# A nanobody against a DUF4087 domain-containing protein

The target was a DUF4087 domain-containing protein from Gammaproteobacteria: ALPAYSAQKVERRCGWFENPTPANVTLTDRDGTWEIATQGGYQANGDWPQLKPDQWIRTNRNYGYSCGCMTATADSDINRLDNLTKAVARPLAACRSDPALTEPEHPLASMSSAKSV

The starting nanobody, numbered sequentially along its chain: QVKLEESGGGSVQTGGSLRLTCAASGRTYMLPAMGWFRQAPGKEREFVSGIARSRGDTGYADSVKGRFTISRDNAKNTVDLQMNSLKPEDTAIYYCAASGSILISTDPEDWDYWGQGTQVTVSS

Backbone model:
């Protein structure tokens, strides 16, 4: 088995990219929820995804989620990502059509799209 | 708590340049989105520029595109606004702002922390 061999492995991961509350950022894919940033604590290095206005679902004010992929150093012992590269936002349908994923749900999530800068 | 402190303001003639710096301190040194707003006398506070955590994820008001450049330095906990080709219309108090959102918003109500502002005056 390769779990120990791959604990700090560079991987491509795709799923729900979420910023539901201030400075808390995760990627939730078929393997679970991966930490990218925590308020007052960890922040992953590298290039985070650029977000497209029509792909951001607002759950509270400017917070929300999108569908995305990124290449990262994954630490599976603590479910944390680092050294993000090739991070991209995807159409929401890409995550919605994946049966291994469950869309984040908040009371306001189905009512809005993200505004662009 | 995050504390934002602006510097680099001052007076300059039309066509000149200034560089504003916003230093972030406190429990969280940098937030995912940082930016600049400005307010001229008698006007509402307006978005100038913002920068997100992603490299190259920047935004500019149409009135400053091509003249202003925003950058961030996570090691120094600073965000800079390089302002070139300044015009009298750029005269305002410039405010640094920060948000826990990874999105850059032009709406001041979407920004959680604010500096006290620095005056920029552009004379003809």
């Amino acid at each position: 088995a390769l779990p120990a061999y791959s604990a700090q492995k560079v991987e491509r991961r795709c799923g729900w990219f979420e910023n539901p509350t201030p400075a808390n950022v995760t990627l939730t894919d078929r393997d679970g929820t991966w930490e990218i940033a925590t308020q007052g604590g960890y922040q992953a290095n590298g290039d985070w995804p650029q977000l497209k206005p029509d792909q951001w679902i607002r759950t509270n004010r400017n917070y929300g989620y999108s569908c995305g992929c990124m290449t990262a150093t994954a630490d599976s012992d603590i479910n944390r990502l680092d050294n993000l590269t090739k991070a991209v936002a995807r159409p929401l349908a890409a995550c919605r059509s994946d049966p291994a994923l469950t869309e984040p749900e908040h009371p306001l999530a189905s009512m809005s799209s993200a505004k662009s800068v | 708590q995050v504390k934002l402190e602006e510097s680099g303001g001052g007076s300059v003639q039309t066509g000149g340049s200034l560089r504003l710096t916003c230093a972030a301190s406190g429990r969280t040194y940098m937030l995912p989105a940082m930016g600049w707003f400005r307010q001229a006398p008698g006007k509402e506070r307006e978005f100038v520029s913002g920068i997100a955590r992603s490299r190259g994820d920047t935004g500019y008001a149409d009135s400053v595109k091509g003249r202003f450049t925003i950058s961030r330095d996570n090691a120094k906990n600073t965000v800079d606004l390089q302002m070139n080709s300044l015009k009298p219309e750029d005269t305002a108090i410039y405010y640094c702002a920060a948000s826990g959102s990874i999105l850059i918003s032009t709406d001041p109500e979407d920004w959680d922390y604010w500096g006290q502002g620095t005056q920029v005056t552009v004379s003809s």

Every structure and binding effect here was predicted by computation, and none was measured.

## The outer loops and the tip of CDR3

We began with T28R/D57Y/S99F. The binder's T28 grazed the target's Q39 and G40, D57 rested on Q50, and S99 brushed Y63. Compared with the starting design, our incumbent, this mutant showed a predicted loss of affinity. R28 and Y57 found no lasting partner, and the binder's S101 lost a hydrogen bond to the target's N62. The added bulk apparently bought little.

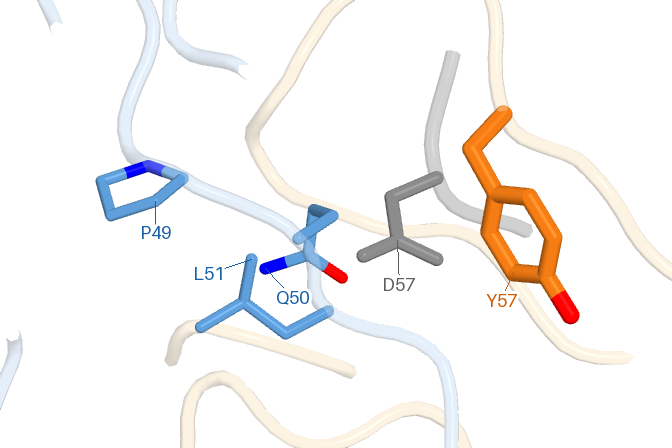
D57Y near the target's P49, Q50 and L51, with the old side chain gray, the new one orange and target residues blue. Throughout, dashed lines are the polar contacts of just the one model drawn; the discussion ignores those that don't recur across predictions.

Next came G100V in CDR3, where the glycine's backbone hydrogen-bonded to the target's N19 and A23. Per the model, the swap probably lowered affinity sharply. No reliable bound structure emerged, suggesting that this close backbone approach left no room for valine.

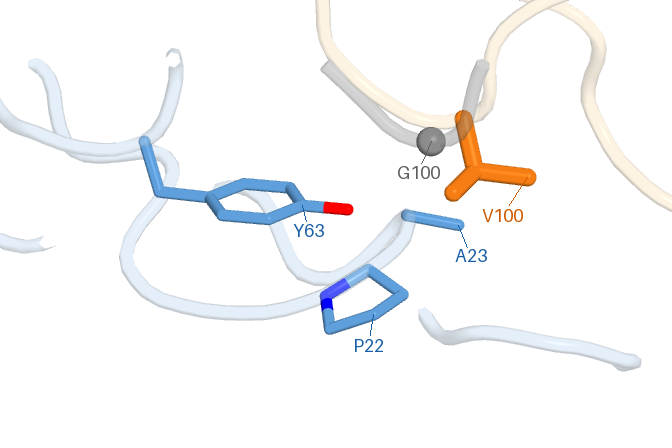
G100V beside the target's P22, A23 and Y63.

G100N/I102P/L103I changed that glycine and two nearby residues. I102 nestled among the target's F17, N19, W48, L51 and W56, with a backbone bond to N19, while L103 lay against L51, W56 and N62. The mutant was predicted to be a far worse binder than the incumbent and could not be placed with confidence. Losing glycine might have sufficed, though proline could also have distorted the loop.

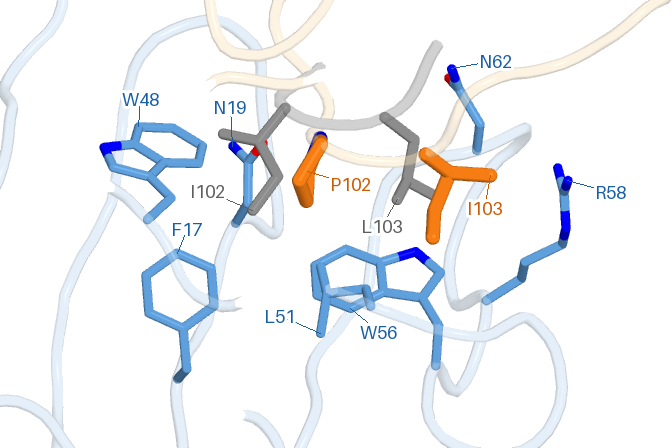
I102P and L103I among the target's F17, N19, W48, L51, W56 and N62.

## Along the target's N62 and Y63

In G56A/S101N/D110E, the original G56 skimmed the target's Q50, S101 hydrogen-bonded to N62 and touched Y63, and D110 leaned on N62. Against the incumbent, the mutant showed a computed drop in affinity. N101 kept the bond to N62's backbone but not to its side chain, E110 stayed in contact, and A56 sat free. Several neighboring contacts vanished, so three small enlargements may together have loosened the fit.

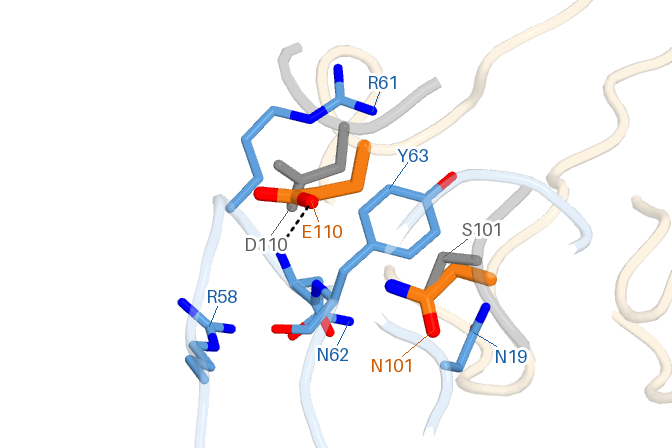
S101N and D110E near the target's R61, N62 and Y63.

D112E lengthened a CDR3 acid that hydrogen-bonded to the target's Y63. The model indicated that it probably boosted affinity, and it became the incumbent. E112 kept the bond, while the binder's S101 traded a bond to N62 for one to Y63, D110 bonded to N62, and P32 reached W48. The extra methylene perhaps let the loop settle more comfortably.

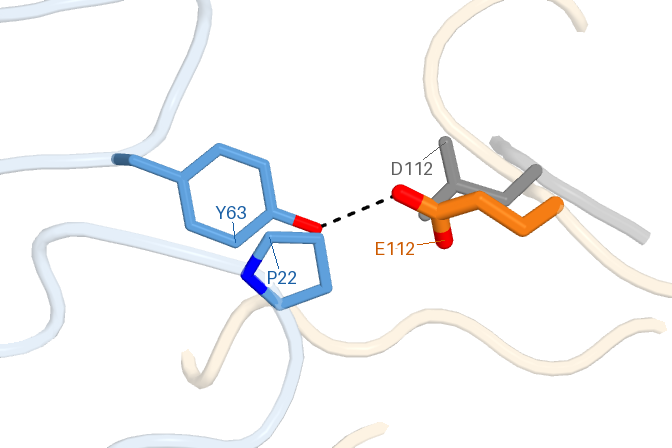
D112E with the target's P22 and Y63.

S101A removed the hydroxyl from a residue that now lay against the target's Y63 and bonded to it through the backbone. The mutant was predicted to bind about as well as the incumbent, which we kept. Alanine preserved both interactions, so the hydroxyl seemed dispensable here.

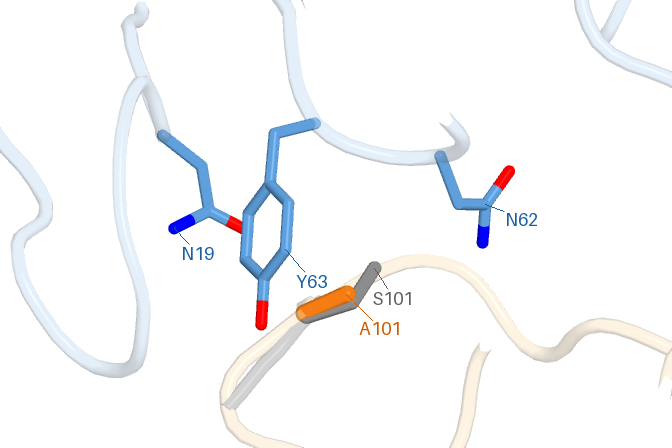
S101A beside the target's N19, N62 and Y63.

## The Q43 loop and the hydrophobic pocket

Then came Y29F/R53Q. In CDR1, Y29 touched the target's G41 and Q43; in CDR2, R53 lay on W48 and hydrogen-bonded to Q43 and the backbone of A44. Relative to the incumbent, predicted affinity fell. F29 moved to G40, and Q53 kept Q43 and W48 but lost A44, plausibly for lack of reach. Either swap could have contributed.

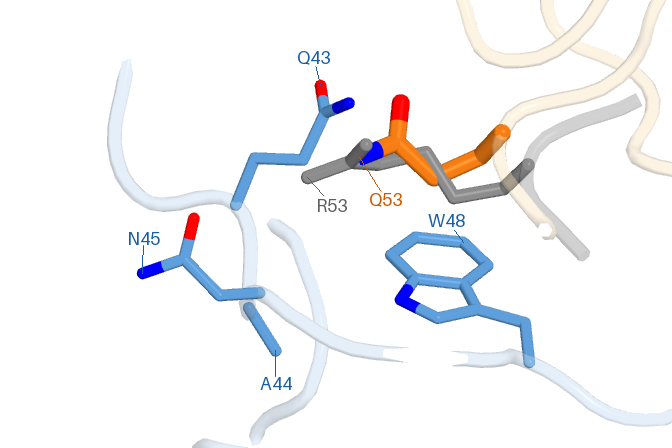
R53Q near the target's Q43, A44 and W48.

L31F enlarged a CDR1 residue that only brushed the target's A23 and Q43. According to the model, it probably left affinity about unchanged, and the incumbent stayed. The ring made no persistent contact, and gains elsewhere seemed to offset losses.

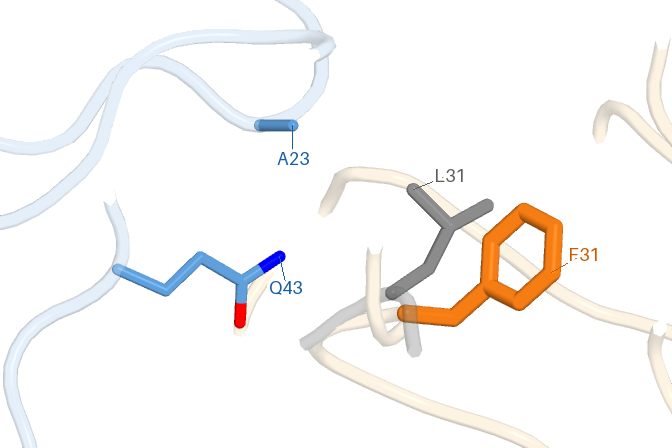
L31F with the target's A23 and Q43.

I102Q put an amide where isoleucine sat among the target's F17, N19, W48, L51 and W56. This mutant was a far worse predicted binder than the incumbent. Glutamine still occupied the pocket and kept the backbone bond to N19, but reached V25 instead of W56. Burying a polar group among greasy side chains without a hydrogen-bond partner was the likely cost.

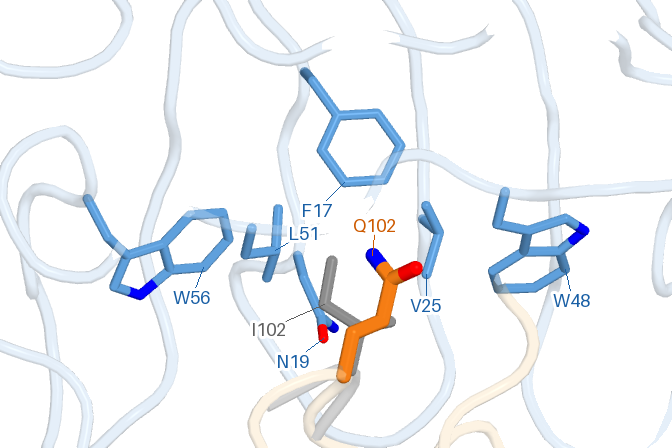
I102Q among the target's F17, N19, V25, W48, L51 and W56.

## Around the target's W48

S54G/S99A trimmed two serines. S54 touched the target's W48 and bonded to its backbone, while S99 grazed Y63. Compared with the incumbent, the mutant showed a predicted gain in affinity and took its place. Neither new residue made much contact, but the binder shifted: R53 exchanged its bond to the target's A44 for a backbone pairing with W48, A52 met Q50, and M30 met Q39. Smaller residues may have allowed this reseating.

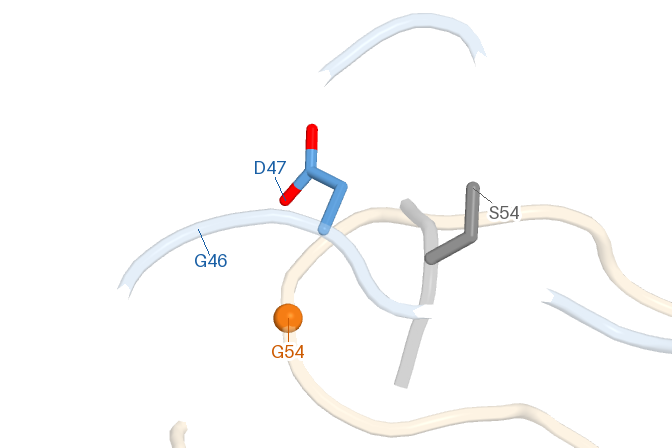
S54G near the target's G46 and D47, with the old binder laid onto the new pose.

We moved to R53Y/G56Y/E109D. R53 held the target's W48, G56 skimmed D47, and E109's backbone bonded to R61. Per the model, these swaps probably cut affinity steeply. The binder shifted, D109 kept its bond, and Y53 still touched W48 but without the backbone pairing. The binder's R55 also lost a backbone bond to D47. Two new rings may have crowded the CDR2 turn.

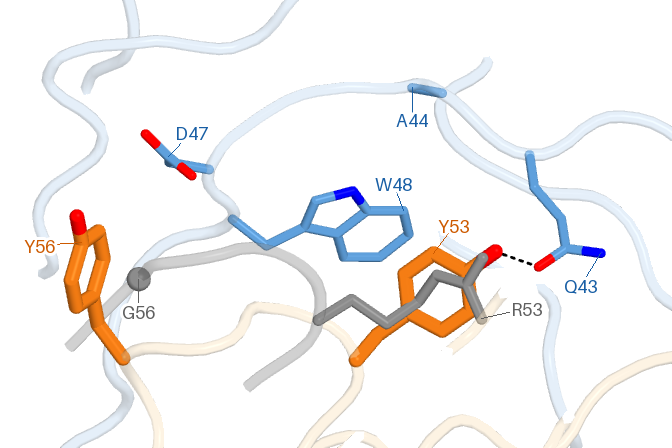
R53Y and G56Y near the target's Q43, A44, D47 and W48.

I102V/L103P returned to CDR3. I102 now touched the target's N19, V25, P49, L51 and W56, and L103 spread across K52, P53, W56 and N62. The mutant was computed to be a much poorer binder than the incumbent. In a shifted pose, V102 stayed in the pocket but lost a backbone bond to L51, while P103 covered less of the target. Shorter side chains or a stiffened loop could have been responsible.

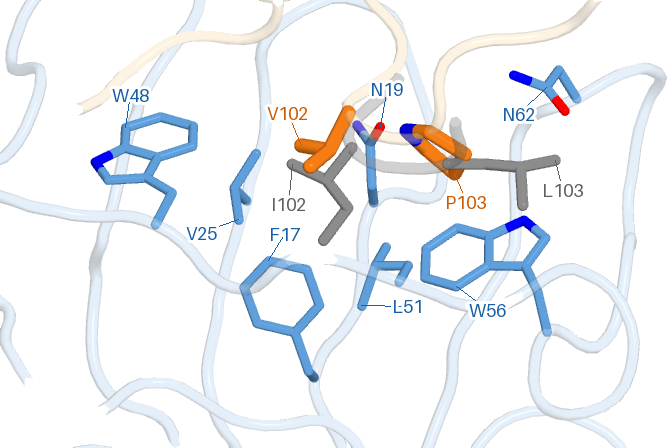
I102V and L103P among the target's F17, N19, W48, L51, W56 and N62.

L31I/I102V/D107K paired the same swap in the pocket with two at positions that had no regular target contact. Against the incumbent, it showed a modelled gain in affinity and was carried forward. V102 touched the target's N19, W48, L51 and W56, and the binder's R53 regained A44, while I31 and K107 remained off the interface. No single swap could claim the credit, but valine was evidently acceptable, casting suspicion on the previous mutant's proline.

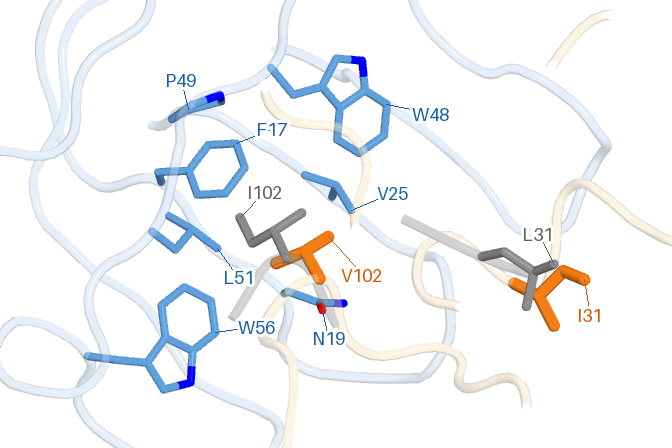
I102V and L31I, shown with the target's N19, W48, L51 and W56.

## The backbone contacts of CDR2 and CDR3

G100I replaced the glycine whose backbone paired with the target's A23. The model suggested that it lowered affinity drastically, and gave no dependable complex. As with valine, there was probably no space for a side chain.

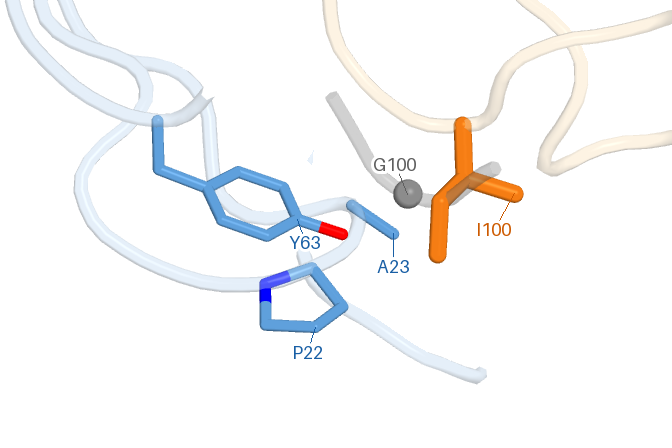
G100I beside the target's P22, A23 and Y63.

In R53Q/D57T, the original R53 held the target's A44 and W48, while D57 touched Q50 and bonded to L51's backbone. The mutant was predicted to bind far more weakly than the incumbent. Q53 again bonded to Q43 rather than A44, and T57 made only glancing contact. Losing two grips on the target's backbone was the likely reason.

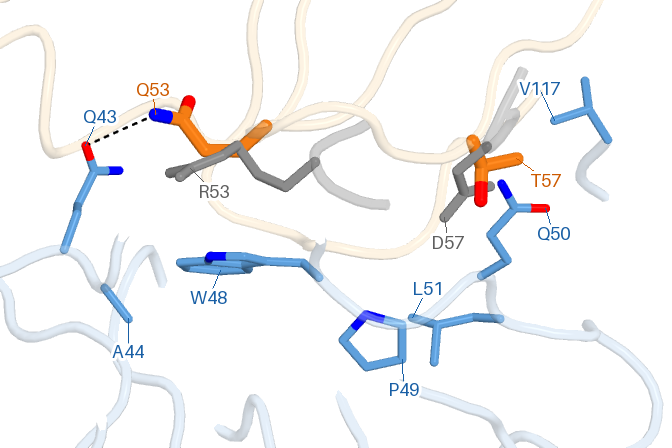
R53Q and D57T near the target's Q43, A44, W48, Q50 and L51.

G56Y/S101R altered both loops. G56's backbone bonded to the target's Q50, and S101 sat against N62 and Y63, bonding twice to N62. Compared with the incumbent, the mutant showed a large predicted loss of affinity. No trustworthy arrangement was found, perhaps because one or both large residues overfilled a snug site.

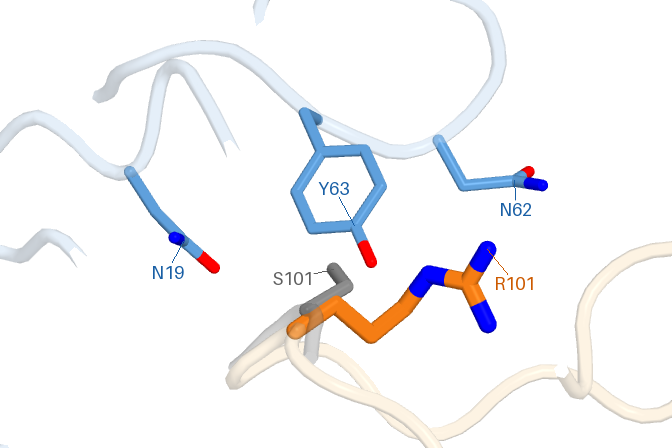
S101R beside the target's N19, N62 and Y63.

In L103P/S105Y, the original L103 covered the target's L51, P53, W56 and N62, with a backbone bond to N62, while S105 just brushed N62. Per the model, the pair probably reduced affinity greatly. Y105 added hydrogen bonds to W56 and N62, and the binder's D110 formed a salt bridge with R58. But P103 lost P53 and N62, and CDR1 and CDR2 shed contacts. Proline was again the suspect, though never tested alone.

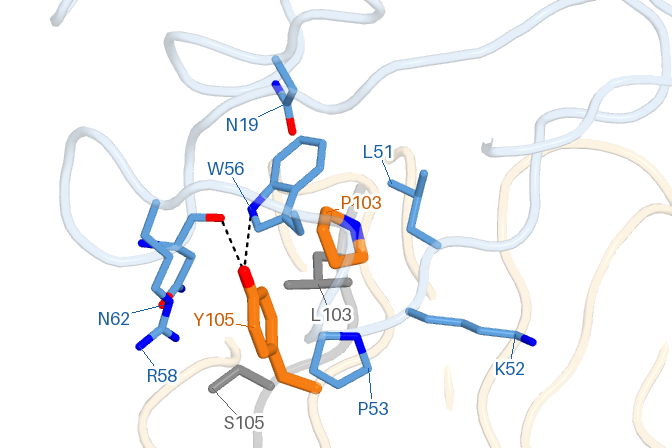
L103P and S105Y near the target's L51, P53, W56, R58 and N62.

## The whole interface

The best design carried L31I/S54G/S99A/I102V/D107K/D112E and was predicted to bind far better than the start, with a confidently modelled interface: QVKLEESGGGSVQTGGSLRLTCAASGRTYMIPAMGWFRQAPGKEREFVSGIARGRGDTGYADSVKGRFTISRDNAKNTVDLQMNSLKPEDTAIYYCAAAGSVLISTKPEDWEYWGQGTQVTVSS

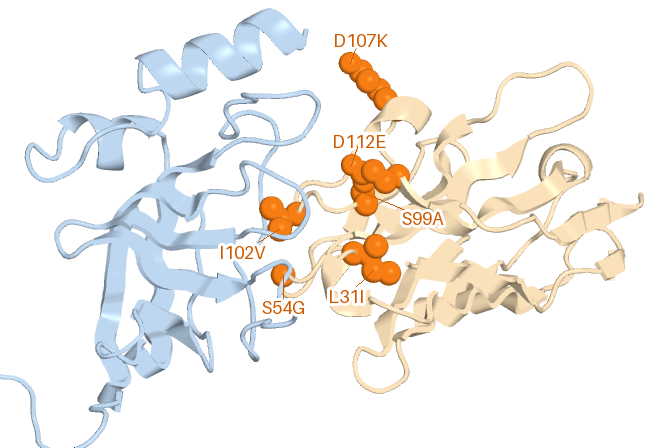
The final complex, with the target pale blue, the binder pale orange and side chains that differ from the start as orange spheres.

So what did this target want? At the CDR3 tip, the predictions favored glycine at 100 against the target's A23, serine or alanine at 101, valine or isoleucine at 102 in the pocket by W48, L51 and W56, and leucine at 103. Further along, they preferred glutamate at 112 for the target's Y63.

In CDR2, they favored keeping R53 for the target's A44 and W48, G56 for Q50, and D57 for L51's backbone, although these were only changed alongside other swaps. The binder's R55, salt-bridged to D47, and M30 and P32, against A23, were never varied. Small residues at 54 and 99 helped as a pair, and position 31 was tolerant.

The predictions argued most clearly against a branched side chain at 100 or a polar one at 102, and more tentatively against proline at 103 or bulk at 56 and 101.